# A nanobody against a LytTR domain

How do you hold a protein surface where charged side chains sit right beside greasy ones? Covering nonpolar groups is usually favorable, but covering a carboxylate means replacing the hydrogen bonds it had with water. That was the problem posed by this site on a LytTR family DNA-binding domain-containing protein from Lacihabitans.

The target sequence: MKQPKILLETQPEMIRHLRADSNYTILFLTDGKRLISGYSLNVFQKLFDDQEFLRINRSNIVHKTFIAEIKLSKSVDSIRLLNNTEIQIPRRRRVEVLEAFSNY

The starting nanobody: EVQLVESGGGLVQAGGSLRLSCAASGSTVSGKAAGWYRQAPGKQRVVVASITSSGVTDYSNSVKGRFTISRDNAKNTVYLQMNSLKPEDTAVYYCWLRDKNGKFYWGQGTQVTVSS

Predicted complex (target, then binder):
């Protein structure tokens, strides 16, 4: 699988989060820029280090260093990023997401 | 054994400044992700500033423009410069470090109290 050209010019650590949008992946950078890639989110997931990036749901990967808080409730679990972006955690992924970020 | 020791907290009037220090031992801060989270009584912890292994920084909207995270590799220390402090910044502040295996370490915390 070829590496996306966008990663030759953008260090992964500049990416706050990635979102699948129709046939594209939108990369949201820490400097406020947005980049668009023709590669799927799955391609980025395979290229990124699991210690630095976390797949939250079908449509979102986040850089773990930029998570501000994890909100748990009776009806909805979510991650909030430092820029206040909120991403819902599917119920089936709750334990896995907490283990990737939490204590123990 | 990895140990993180925070210092620099205290009581300060609104509009004032504090500089928090996080001295590490048993591990280097160079090349590791680090950050600061805070926890007010009865609230969940919230990360307010982060720095990646390569030095990229990010901030919560509530502190952006007022707080600056930095890393001094020679002193093996992570800093949080806090300017224009507000009463809502009152919390215990903890630094954290994440190693190459994804394991988090954090210190004992330092109290910051901002009076109006």
């Amino acid at each position: 699988m070829k590496q996306p050209k966008i990663l030759l010019e953008t260090q992964p650590e500049m990416i706050r989060h990635l979102r699948a949008d129709s046939n594209y992946t939108i990369l949201f950078l820490t400097d406020g820029k947005r980049l668009i890639s023709g590669y799927s989110l799955n391609v980025f997931q395979k290229l990124f280090d699991d210690q630095e990036f976390l797949r939250i749901n079908r449509s979102n990967i986040v850089h773990k260093t930029f998570i501000a808080e994890i909100k748990l409730s009776k009806s909805v679990d979510s991650i909030r990023l430092l820029n206040n972006t909120e991403i819902q955690i599917p119920r089936r992924r709750r334990v896995e997401v907490l283990e990737a970020f939490s204590n123990y | 054994e990895v140990q993180l020791v925070e210092s620099g907290g205290g009581l300060v009037q609104a509009g004032g400044s504090l500089r928090l220090s996080c001295a590490a031992s048993g591990s280097t801060v160079s090349g590791k992700a680090a950050g600061w989270y805070r926890q007010a009584p009865g609230k969940q912890r919230v990360v307010v500033a982060s720095i990646t292994s390569s030095g990229v920084t990010d901030y919560s909207n509530s502190v952006k423009g007022r707080f600056t995270i930095s890393r001094d590799n020679a002193k093996n220390t992570v800093y949080l410069q806090m300017n224009s402090l507000k009463p809502e910044d009152t919390a215990v502040y903890y630094c954290w470090l994440r190693d190459k295996n994804g394991k988090f370490y954090w210190g004992q915390g330092t109290q910051v109290t901002v009076s109006s």

Numbering runs sequentially along each chain and follows no antibody scheme. Every structure here, and every verdict on binding, came from computation rather than experiment.

At the start, the nanobody's CDR2 lay against target E13, T65 and F66, its framework met A68 and L82, and CDR3 reached E52 and F101. Each design was built from the best so far, the incumbent, and compared with it. All substitutions were in the nanobody.

## CDR2 and its neighbors

The first design, T52M in CDR2, was predicted to bind far more weakly. Threonine had hydrogen-bonded to target E13 while nestling against T65 and F66. With methionine, no reliable complex emerged, perhaps because it is longer and has no hydroxyl to offer the glutamate.

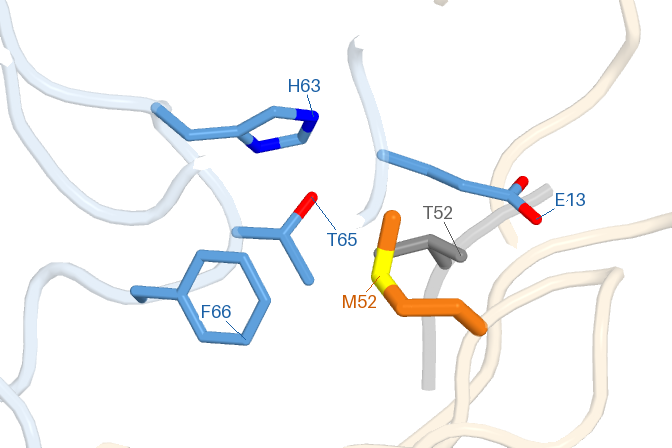
T52M near target E13, H63, T65 and F66, with the old side chain gray, the new one orange and target residues blue. Dashes in these pictures mark polar contacts in a single prediction; the text follows the consensus of the predictions, so the two can differ.

Next came A33T in CDR1, S50N in CDR2 and F104V in CDR3, and predicted affinity decreased sharply. Binder A33 had grazed target T65, S50 had hydrogen-bonded to its backbone, and F104 had rested against target F101. The variant could not be placed with confidence, and no single substitution could be blamed.

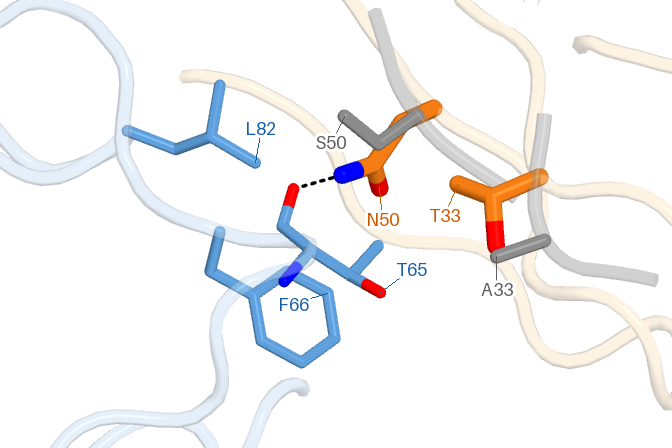
S50N and A33T near target T65, F66 and L82.

Combining Y59D in CDR2 with G102P and F104P in CDR3 was predicted to diminish binding greatly. Position 59 still only brushed target L82, but P104 lost the contact with F101, and binder T52 and S53 lost hydrogen bonds to E13. Proline restricts the backbone, so a reshaped CDR3 may have disturbed the wider fit.

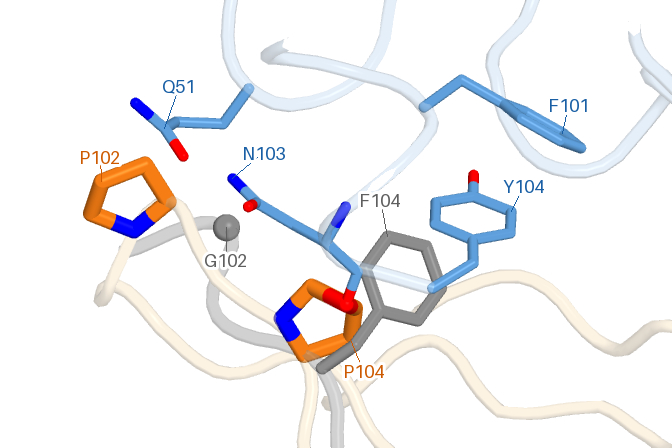
F104P and G102P near target Q51, F101, N103 and Y104.

T52I, tried alone, was expected to be a much weaker binder. Isoleucine keeps threonine's branching but lacks its hydroxyl, and its placement was uncertain. Together with methionine, this suggested that larger, nonpolar side chains were poorly suited beside target E13.

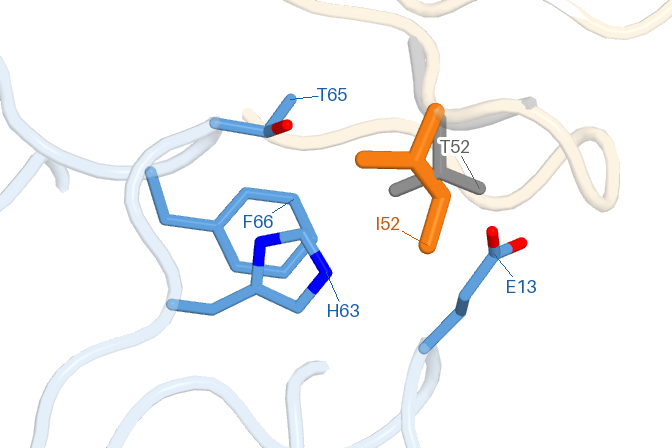
T52I laid onto the earlier pose, near target E13, H63, T65 and F66.

## The charged contacts

With S53R in CDR2 and R98F in CDR3, predicted affinity decreased. Binder R53 replaced serine's hydrogen bond to target E13 with salt bridges to E13 and E52. Meanwhile, position 98 gave up its own salt bridge to E52 and its hydrogen bond to T65, and leaned against target K64.

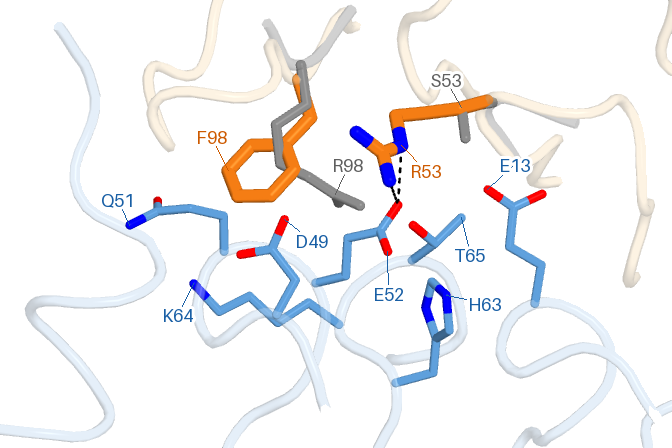
R98F and S53R near target E13, E52, K64 and T65.

The CDR2 pair S50R and D58Y was predicted to bind far more weakly. It removed the small serine that bonded to target T65's backbone, and the aspartate that paired with R16 beside F66 and L82. No dependable arrangement was found; crowding or the lost charge pair could have been responsible.

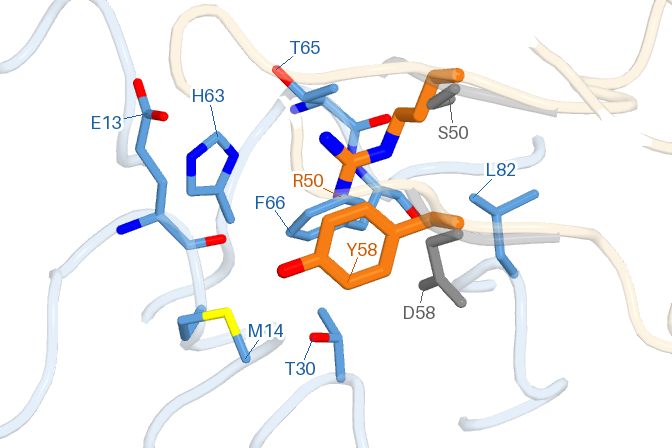
S50R and D58Y laid onto the earlier pose, near target T65, F66 and L82.

R98F by itself was predicted to diminish binding severely. Phenylalanine cannot reproduce arginine's polar bonds to target E52 and T65, and the complex was left ill-defined. The milder loss when S53R accompanied it suggested that the new arginine had partly compensated.

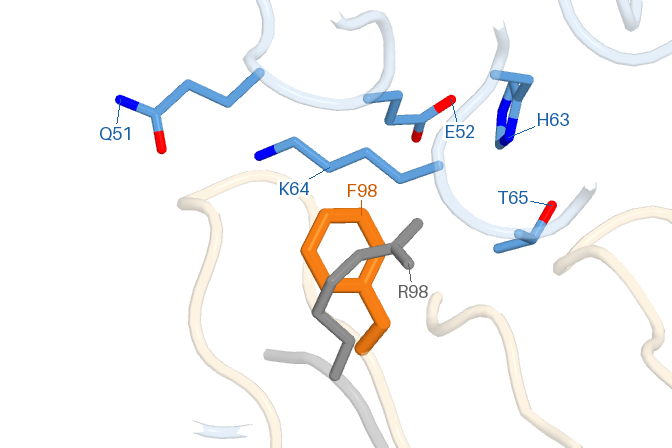
R98F near target E52, K64 and T65.

## Around target E13, H63 and E52

The design carrying T52N and, in CDR3, N101T was expected to be a stronger binder, and became the incumbent. Binder N52 hydrogen-bonded to target H63 and the backbone of E13, while lying against H63, T65 and F66. Binder S53 and S54 lost their bonds to E13, but A33, V46 and S50 gained contacts.

Position 101 only skimmed target Q51 before and after. The amide at 52, both a hydrogen-bond donor and an acceptor, was thus the likelier cause, though it was never tested alone.

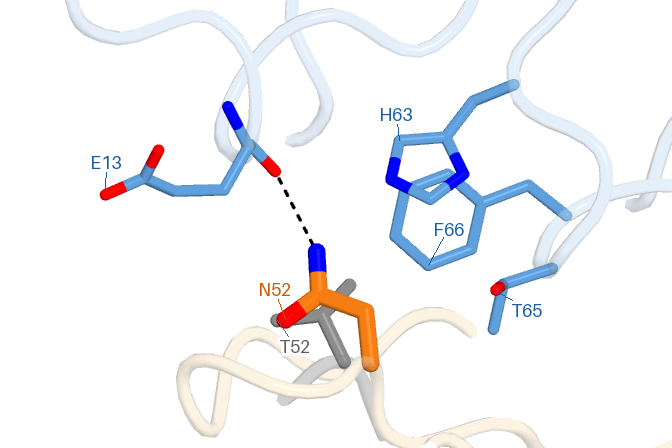
T52N near target E13, H63, T65 and F66.

Adding I51F and S54T in CDR2 sharply decreased predicted affinity. Binder I51 had scarcely met target T65, while S54 had sat against E13. No trustworthy complex resulted, possibly because extra bulk distorted the loop around N52.

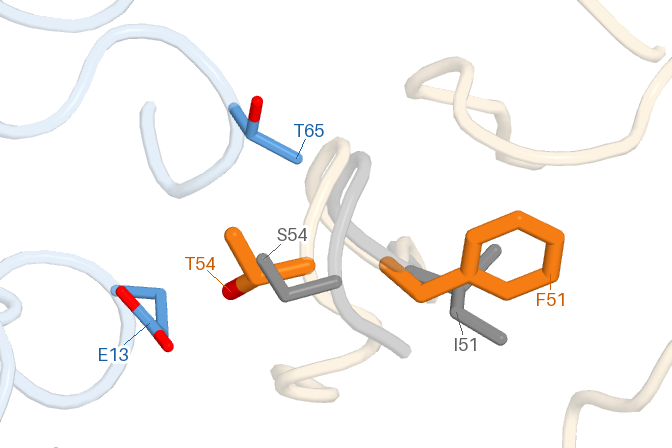
S54T and I51F laid onto the earlier pose, near target E13 and T65.

S53R, now on its own, was predicted to boost binding, and this design took over as incumbent. Serine had hardly reached target E52; arginine lay along it and formed salt bridges to both D49 and E52. A long, positive side chain apparently suited this acidic patch, even though binder S50 lost contact with F66.

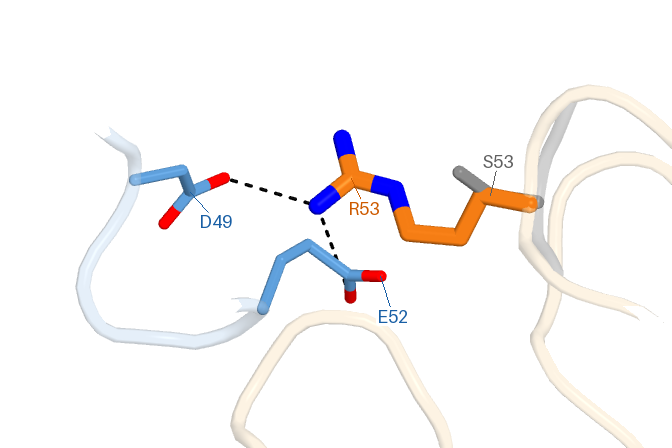
S53R near target D49 and E52.

T101E left predicted affinity essentially unchanged, so the incumbent stayed. Both side chains merely grazed target Q51, as expected of a peripheral position. Binder V47 and W106 lost contacts with the target's C-terminus at no evident cost.

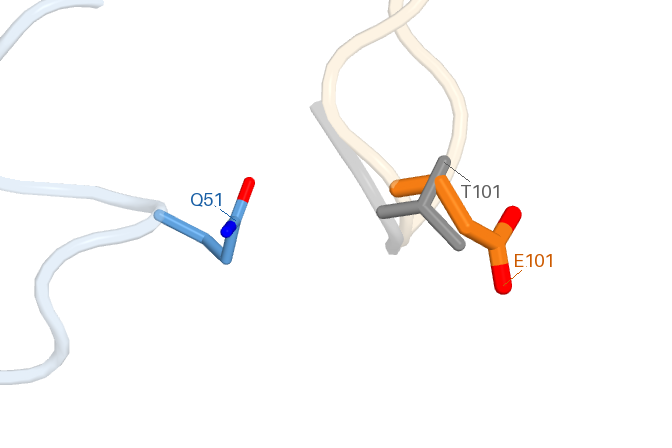
T101E near target Q51.

The CDR2 substitutions N52I and T57G were predicted to diminish binding heavily. Binder T57 had only brushed target F66, whereas N52 had supplied the bonds to E13 and H63. The uncertain placement echoed the earlier isoleucine at 52, although glycine may also have loosened the loop.

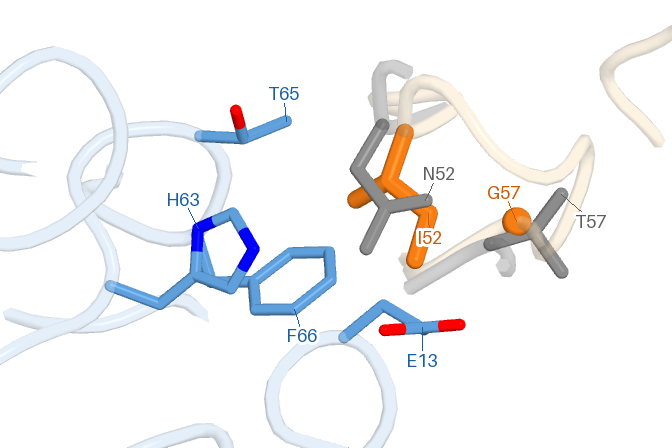
N52I and T57G laid onto the earlier pose, near target E13, H63, T65 and F66.

## CDR3 and the flanks of CDR2

R98S was expected to be a far weaker binder. Serine kept no persistent contact, forfeiting the bonds to target E52 and T65, and a new contact between binder W96 and T65 did not make up for it. Polarity alone seemed insufficient without arginine's reach and charge.

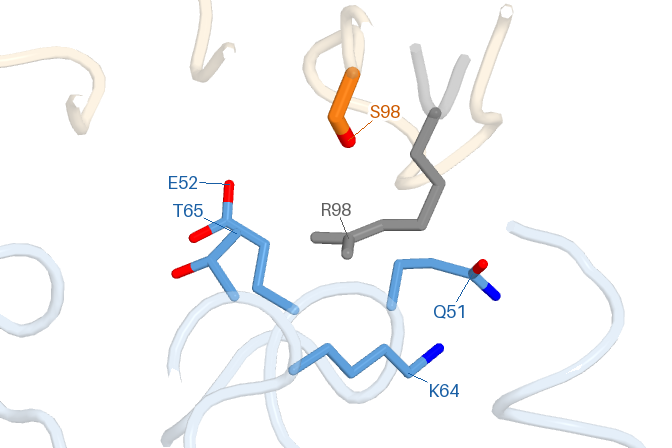
R98S near target E52, K64 and T65.

For A33V, S54I and R98Y together, predicted affinity decreased steeply. The first two enlarged side chains lying against target T65 and E13, and the third again removed the salt bridge to E52. The model gave no convincing complex, and losing R98 might alone have explained that.

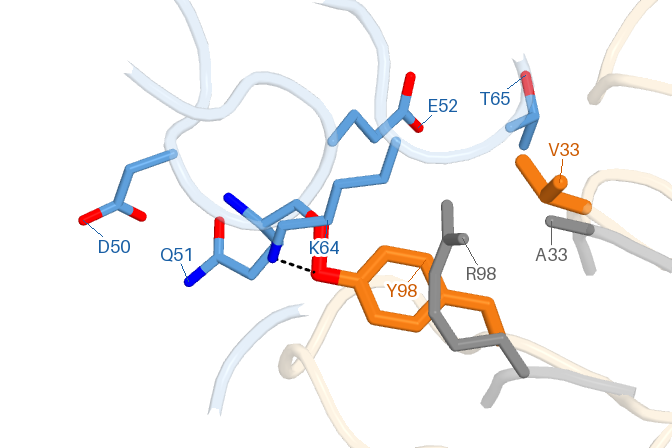
R98Y and A33V near target E52, K64 and T65.

The combination R53Y, S54D and F104N was predicted to bind much more weakly. It removed the cation facing target D49 and E52, put an acid where serine had met E13, and took away the ring touching F101. Any of these could have mattered, since the variant's position remained unresolved.

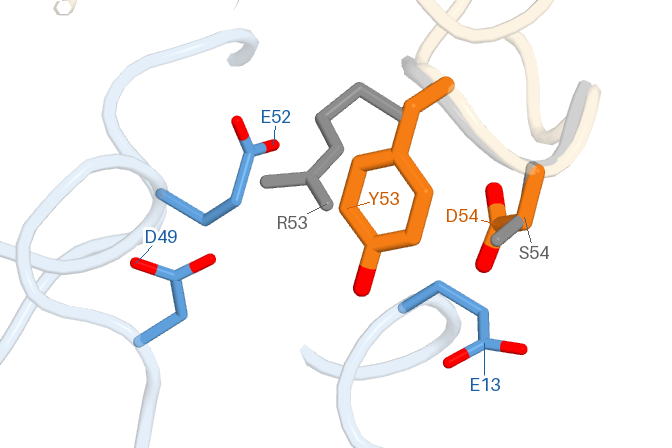
R53Y and S54D laid onto the earlier pose, near target E13, D49 and E52.

With G31N in CDR1, Y59T and F104Y, predicted affinity increased, giving a new incumbent. Binder Y104 kept an aromatic ring against target F101 and met S102 in place of N103 and the target's own Y104. Position 31 remained out of contact, and 59 still just skimmed L82.

In the framework, binder V46 gained contact with target E69, and N61 bonded to the L82 backbone and touched N83, while a few contacts elsewhere lapsed. A modest resettling may have helped, but the credit could not be divided.

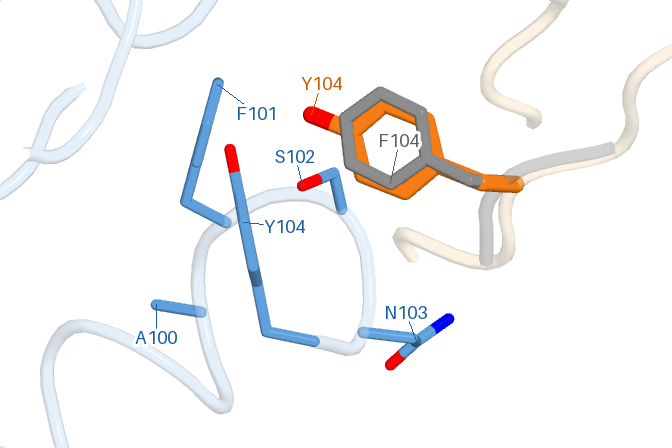
F104Y near target F101, S102, N103 and Y104.

D58L with R98N was predicted to diminish binding drastically. Neither leucine nor asparagine could retain the salt bridges to target R16 and E52, and no credible complex appeared. Whatever was gained by removing arginine's like charge near target K64 evidently fell short.

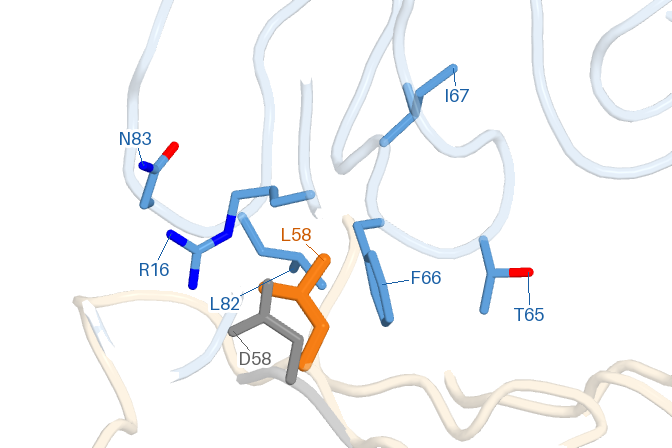
D58L laid onto the earlier pose, near target R16, F66 and L82.

R53Y alone was predicted to bind far more weakly. The salt bridges to target D49 and E52 disappeared, tyrosine found no lasting partner, and the nanobody shifted. This suggested that charge, more than size, had made arginine useful here.

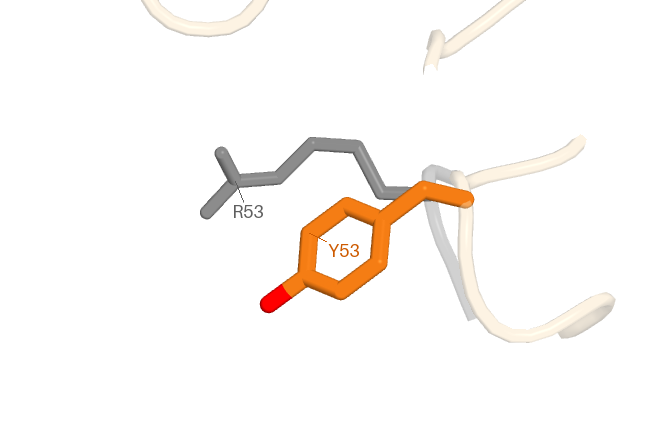
R53Y, with the old binder laid onto the new pose and no target residue close enough to draw.

## The whole interface

The best design carried G31N, T52N, S53R, Y59T, N101T and F104Y. It had a confidently modelled interface and was expected to be a much stronger binder than the starting nanobody.

Its sequence: EVQLVESGGGLVQAGGSLRLSCAASGSTVSNKAAGWYRQAPGKQRVVVASINRSGVTDTSNSVKGRFTISRDNAKNTVYLQMNSLKPEDTAVYYCWLRDKTGKYYWGQGTQVTVSS

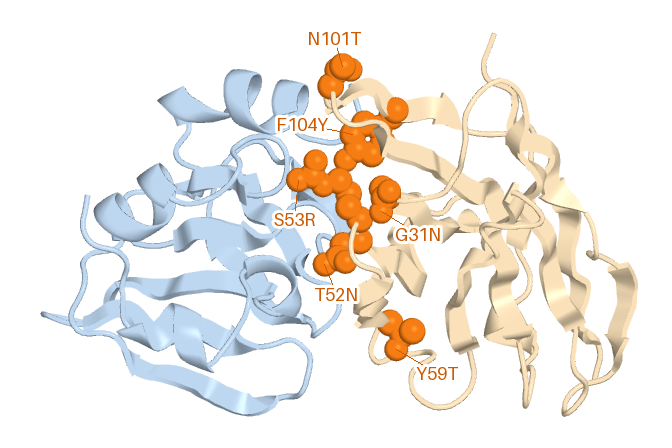
The final complex, with the target pale blue, the binder pale orange and side chains that differ from the start as orange spheres.

So what did this target want? The predictions favored arginine at binder 53, facing target D49 and E52, and at 98, reaching E52 and T65. At 52 they favored a compact polar side chain, with asparagine bonding to H63 and the E13 backbone. At 104, the best designs all had an aromatic ring against target F101.

They also favored keeping binder S50 against T65 and D58 paired with R16, though these were only changed alongside other residues. Framework V47 and N61 supplied backbone hydrogen bonds to target A68 and L82 and were never varied. Binder position 101 appeared tolerant.

The predictions argued against methionine or isoleucine at 52 and against neutral replacements for either arginine. Less certainly, they disfavored prolines in CDR3 and extra bulk at 33, 50, 51 or 54.